Designing an antibody against elongation factor Tu

A phenylalanine on a strand of elongation factor Tu from Paenibacillaceae offers a greasy landmark among charged and polar neighbours. The binder is an antibody Fv directed at this strand and a nearby loop and helix. All structures and binding effects here are computed, and none is an experimental finding.

Target: MFELEVKDVFKITGRGYVIAGEITESGAILRNGDTLVNKEDREQKIEVNSIEMLNYGSASRKLNHIGFLTDISDEAAKALVGKRLCKK

Starting antibody: VH: EVKLVESGEGLVKPGGSLKLSCAASGFDFDDYFMSWVRQTPEKRLDWVAYIWPISGESYYADTVKGRFTISRDNARNTLYLQMSSLKSEDTAMYYCTRFNFLGQQPLMDVWGTGTTVTVSS VL: DIVMTQSQKFMSTSVGDRVSVTCKASQNVNSYLAWYQQKSGQSPKVVIYSASKRFSGVPDRFTGSGSGTDFTLTISNVQSEDLAEYFCHQYFSDPLTFGGGTKLEIK

Numbering is sequential along each chain. Antibody residues are marked heavy-chain or light-chain, and unmarked residues belong to the target. Each candidate is compared with the parent, the best design so far.

What happens with heavy-chain F101Q and light-chain F92E? Heavy-chain Phe101, in CDR-H3, rests against Phe10, Ile12 and Leu54, while light-chain Phe92 has no lasting contact. Predicted binding is far weaker, and no reliable complex emerges. A polar glutamine probably suits this hydrophobic patch poorly, though the added charge may also matter.

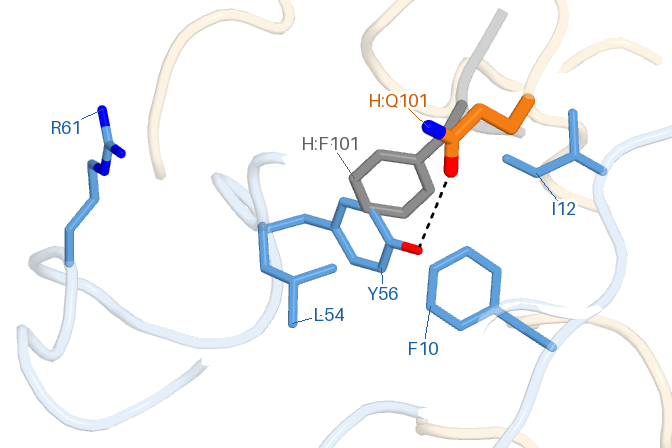
Heavy-chain F101Q near Phe10, Ile12 and Leu54, with the old side chain gray, the new one orange and target residues blue. Throughout, dashed lines are the polar contacts of just the one model drawn; only those that persist from model to model count as bonds in the text.

How does heavy-chain D31M/Y59D fare? Heavy-chain Asp31, in CDR-H1, pairs backbones with Lys11, hydrogen-bonds to Tyr17 and forms a salt bridge with Lys78; heavy-chain Tyr59 only grazes Ser60. The calculation strongly disfavors the pair and cannot place the antibody with confidence. Methionine lacks the carboxylate behind those side-chain bonds, a plausible cause.

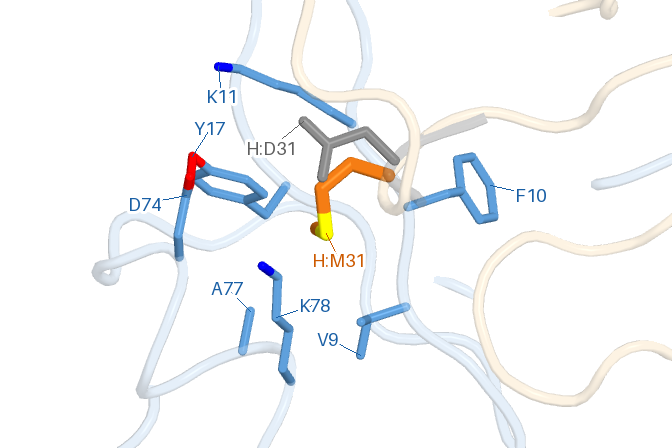
Heavy-chain D31M near Lys11, Tyr17 and Lys78.

What about heavy-chain Y32Q/N100T? Both original residues hydrogen-bond to Thr13, and the tyrosine also lies against Lys11. This is a much poorer predicted binder, with no dependable binding mode. The replacements remain polar, but their different shapes may miss Thr13.

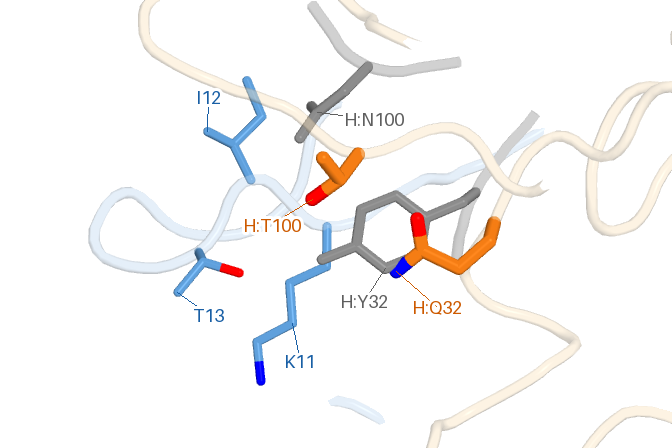
Heavy-chain Y32Q/N100T beside Lys11, Ile12 and Thr13.

What follows from heavy-chain I54T with light-chain Y32F? Heavy-chain Ile54, in CDR-H2, touches Asp8 and Val81 and bonds to Asp8 through its backbone; light-chain Tyr32 makes no consistent contact. The mutations are predicted to diminish binding sharply, leaving the complex uncertain. Reduced hydrophobic cover for Val81 may contribute.

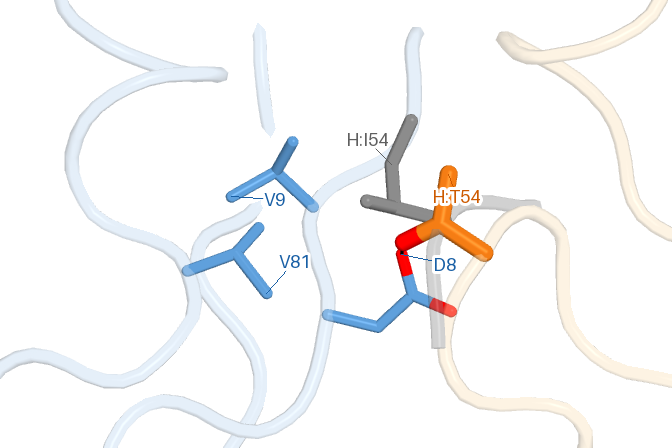
Heavy-chain I54T near Asp8 and Val81.

What do heavy-chain F99A and light-chain Y91L do? These aromatics sit in the CDR3 loops, and neither steadily touches the target. The candidate is favored by the calculation and becomes the parent. Light-chain Leu91 and Phe92 gain backbone hydrogen bonds to Asn55, and heavy-chain Gln104 reaches Leu54, while heavy-chain Pro53 leaves Asp8. Smaller side chains may let the target's loop settle closer, though neither mutation is tested alone.

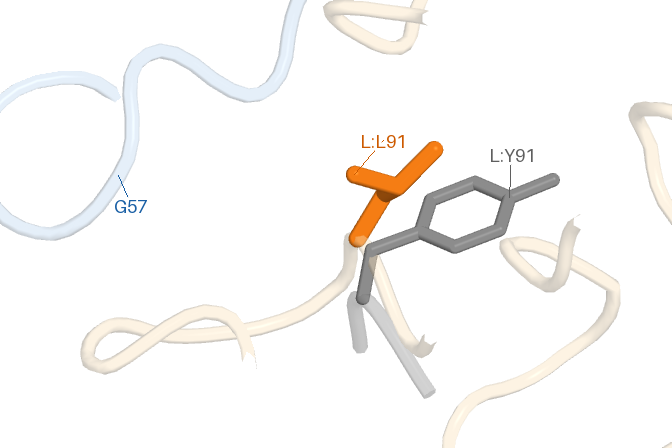
Light-chain Y91L near Gly57.

How does heavy-chain I54T/Q104S compare? The isoleucine covers Val81, while the glutamine bonds to Glu52, leans on Leu54 and pairs backbones with Asn55. Predicted binding is weaker. The threonine adds a hydrogen bond to Asp8 but gives up Val81, and the serine keeps only Glu52. Heavy-chain Asp30 also stops packing against Lys78. The extra polar bond apparently cannot repay these losses.

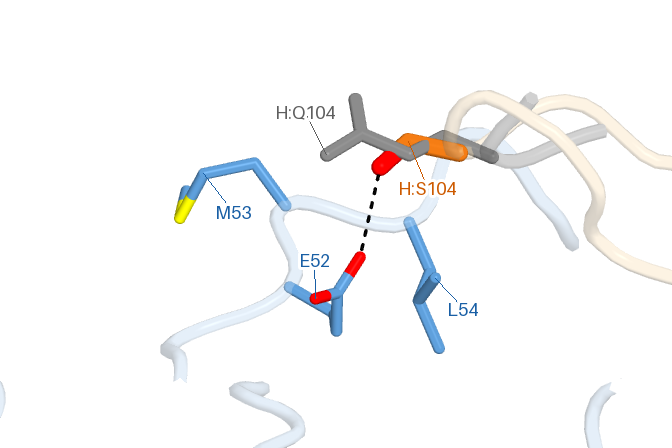
Heavy-chain Q104S beside Glu52, Met53 and Leu54.

Where does heavy-chain S55E/N100M lead? The serine bonds to Asp8 through backbone and side chain, and the asparagine bonds to Thr13. The calculation disfavors this candidate heavily and finds no convincing fit. Glutamate would put a negative charge beside Asp8, and methionine cannot replace the amide's hydrogen bonds; either could be responsible.

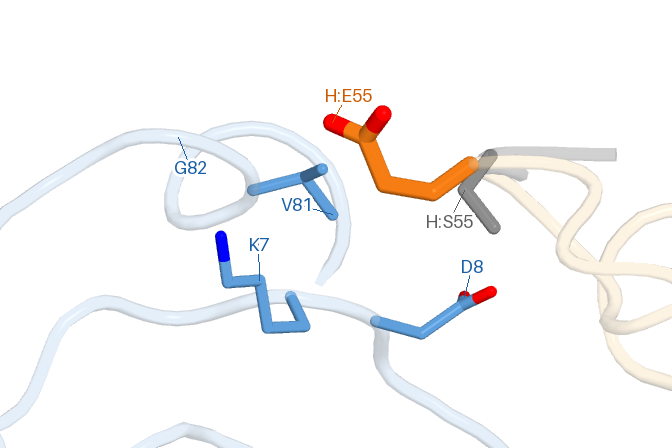
Heavy-chain S55E near Lys7 and Asp8.

And heavy-chain I54N/R98K? The isoleucine again starts against Asp8 and Val81, while the arginine just brushes Thr13. The result is a poorer predicted binder. The lysine stays marginal, and the asparagine, like threonine earlier, trades Val81 packing for a bond to Asp8. The repetition suggests that this position prefers a hydrophobic side chain.

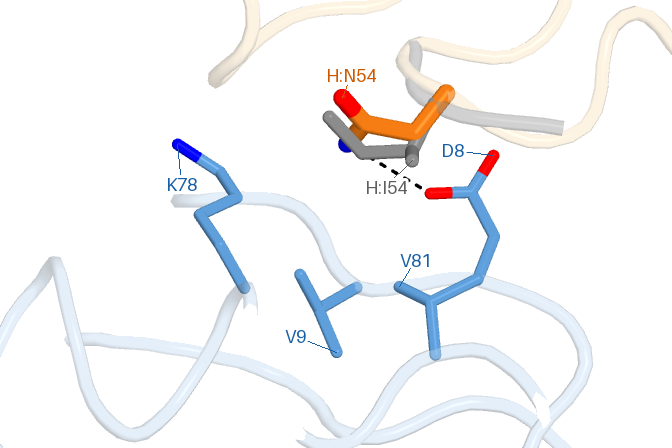
Heavy-chain I54N near Asp8, Lys78 and Val81.

What comes of heavy-chain R98W with light-chain D94R? Heavy-chain Arg98 is at the fringe near Thr13, and light-chain Asp94, in CDR-L3, rests on Gly57. Predicted binding is much weaker. The new arginine pairs backbones with Gly57, but heavy-chain Asn100 loses its bond to the Thr13 backbone, and heavy-chain Phe101 and Gln104 both leave Leu54. The bulky tryptophan, itself hardly touching the target, may displace CDR-H3.

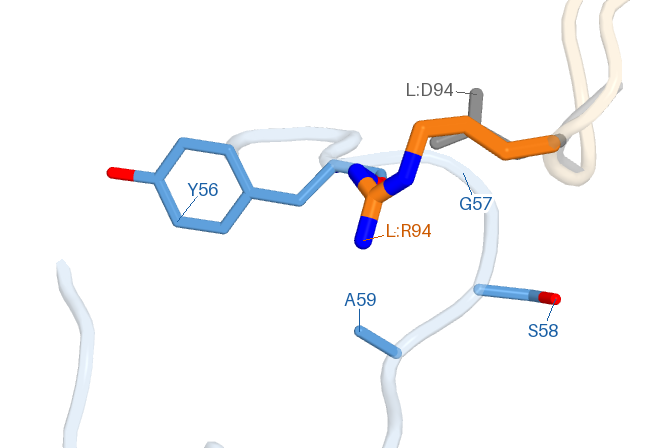
Light-chain D94R near Tyr56, Gly57 and Ser58.

What is the effect of heavy-chain D30E/W52R? The aspartate forms a salt bridge with Lys78, and the tryptophan spans Asp8, Ala20 and Tyr56. The pair is predicted to diminish binding greatly, and no trustworthy arrangement appears. Since glutamate preserves the charge, losing the broad aromatic ring is the likelier cause, even though arginine might pair with Asp8.

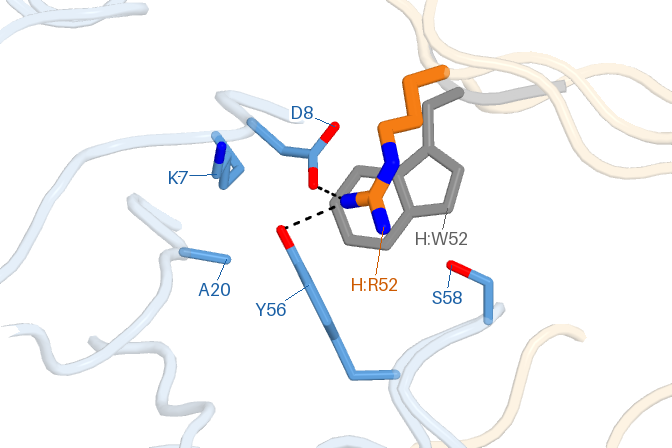
Heavy-chain W52R near Asp8, Ala20 and Tyr56.

How does heavy-chain D31E/G56F turn out? The aspartate engages Lys11, Tyr17 and Lys78, close to the like-charged Asp74, and the glycine skims Asp8. The calculation disfavors the change. The glutamate keeps Tyr17 but moves its salt bridge from Lys78 to Lys11, while the phenylalanine gains no real contact. Side-chain length may matter here as well as charge, or the glycine's flexibility may be missed.

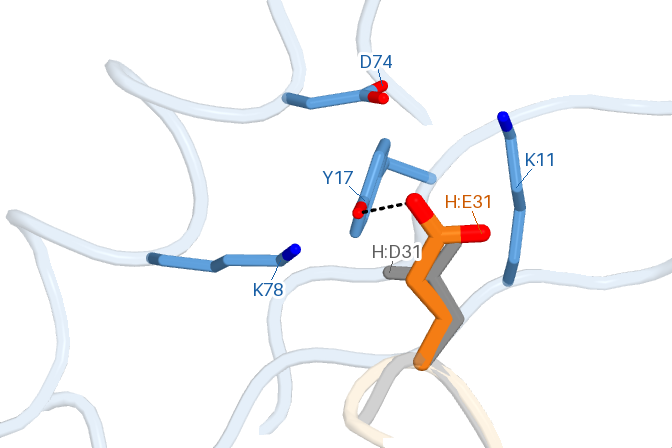
Heavy-chain D31E among Lys11, Tyr17, Asp74 and Lys78.

What does heavy-chain Q104G/M108I bring? The glutamine contacts Glu52, Leu54 and Asn55; the methionine has no regular partner on the target. Predicted binding is essentially unchanged, and the parent stays. The glycine only skims Met53, and the isoleucine remains out of contact. The glutamine thus seems dispensable, which points toward heavy-chain I54T as the costlier half of I54T/Q104S.

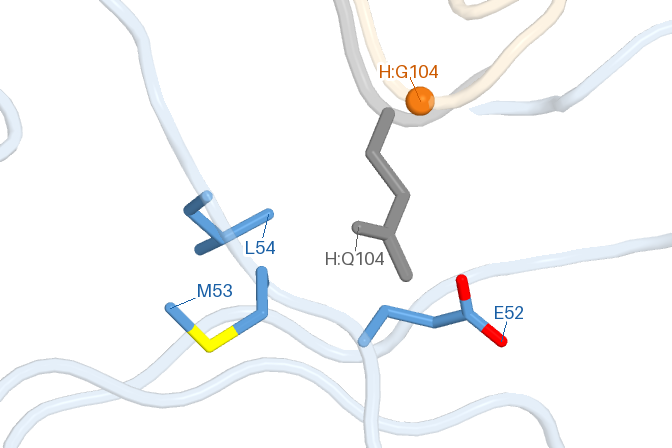
Heavy-chain Q104G beside Glu52, Met53 and Leu54.

What happens when heavy-chain P53L/S55G alters CDR-H2? The proline sits against Phe10, and the serine hydrogen-bonds to Asp8. This is a far poorer predicted binder, without a credible docked structure. Removing both the proline's rigidity and the serine's hydroxyl may loosen the loop's hold on the strand.

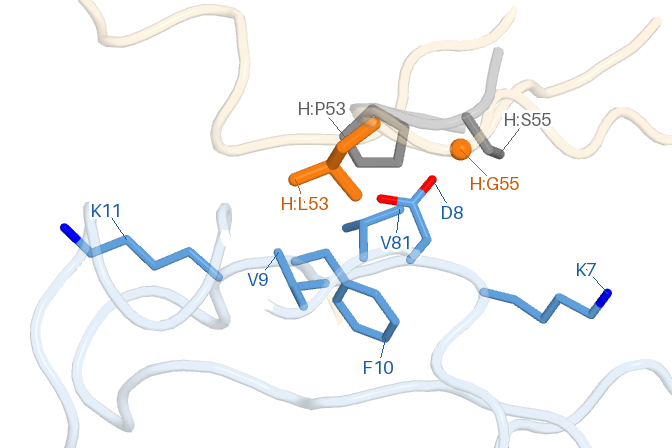
Heavy-chain P53L/S55G near Asp8 and Phe10.

How does light-chain L91G/D94F perform? The leucine's backbone bonds to Asn55, and the aspartate touches Gly57. Predicted binding is weaker. Yet the glycine keeps the Asn55 bond, and the phenylalanine reaches Tyr56 as well as Gly57, so the contacts do not explain the decline.

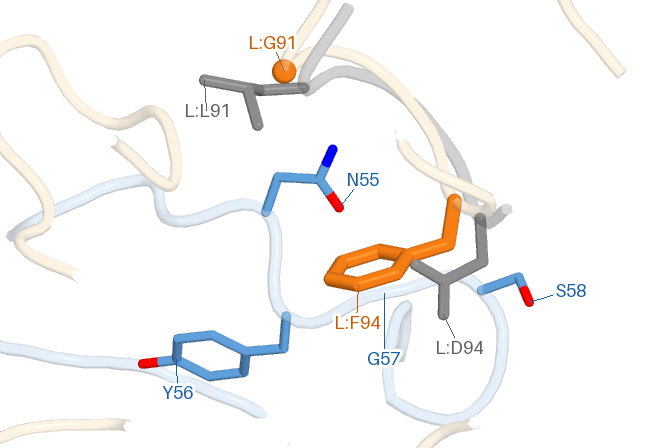
Light-chain L91G/D94F near Asn55, Tyr56 and Gly57.

What results from heavy-chain D28G with light-chain N30G? Heavy-chain Asp28, in CDR-H1, lies near the negatively charged Asp74, while light-chain Asn30 has no stable contact. The pair is predicted to boost binding and is carried forward. Neither glycine holds the target. Heavy-chain Tyr32 gains packing on Lys11, while several contacts with Leu54, Asn55 and Tyr56 lapse. Relief of charge repulsion is a reasonable explanation, although the light-chain mutation may share the credit.

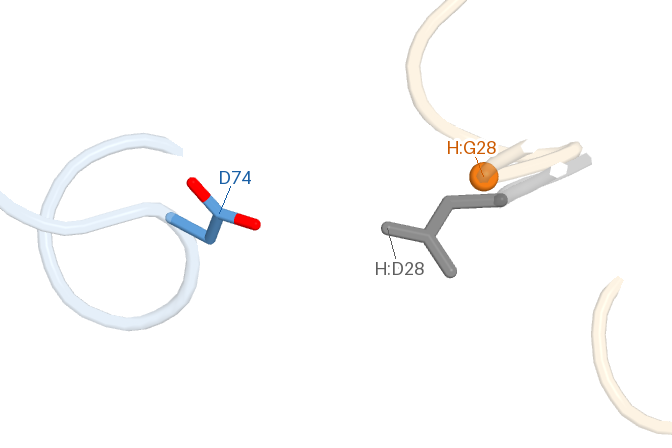
Heavy-chain D28G near Asp74.

That candidate is the best overall, combining heavy-chain D28G/F99A with light-chain N30G/Y91L. It is a far better predicted binder than the starting antibody, though its modelled interface is only moderately certain.

Final antibody: VH: EVKLVESGEGLVKPGGSLKLSCAASGFGFDDYFMSWVRQTPEKRLDWVAYIWPISGESYYADTVKGRFTISRDNARNTLYLQMSSLKSEDTAMYYCTRANFLGQQPLMDVWGTGTTVTVSS VL: DIVMTQSQKFMSTSVGDRVSVTCKASQNVGSYLAWYQQKSGQSPKVVIYSASKRFSGVPDRFTGSGSGTDFTLTISNVQSEDLAEYFCHQLFSDPLTFGGGTKLEIK

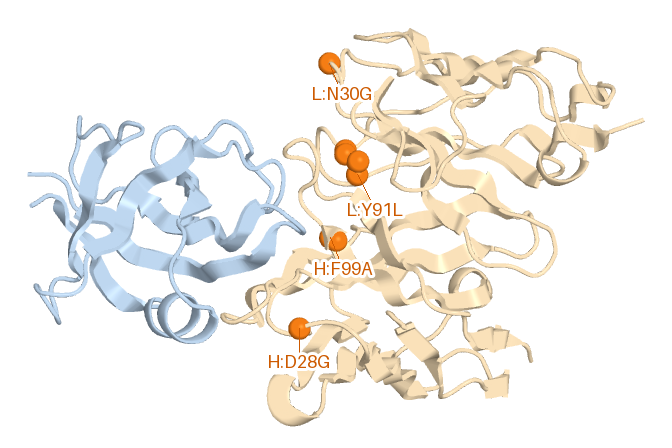
The final complex, with the target pale blue, the binder pale orange and side chains that differ from the start as orange spheres.

The predictions favor a hydrophobic centre with closely fitted polar edges, although paired mutations leave individual contributions uncertain. Heavy-chain Phe101 covers Phe10, Ile12, Leu54 and Tyr56, with heavy-chain Phe33 and Pro53 also meeting Phe10. Heavy-chain positions 52 and 54 appear to need an aromatic ring over Asp8 and Ala20 and a hydrophobic side chain against Val81. Around them, the calculations favor heavy-chain Asp30 and Asp31 facing Lys78, Tyr32 and Asn100 bonding to Thr13, and Ser55 bonding to Asp8.

Smaller residues at heavy-chain 99 and light-chain 91 are favored together, and in the final model heavy-chain Ala99 joins the side chains surrounding Tyr56. Heavy-chain position 104 appears more forgiving. The predictions argue against polar replacements in the hydrophobic centre, acids at heavy-chain 28 or 55 facing the target's aspartates, and added bulk at heavy-chain 98.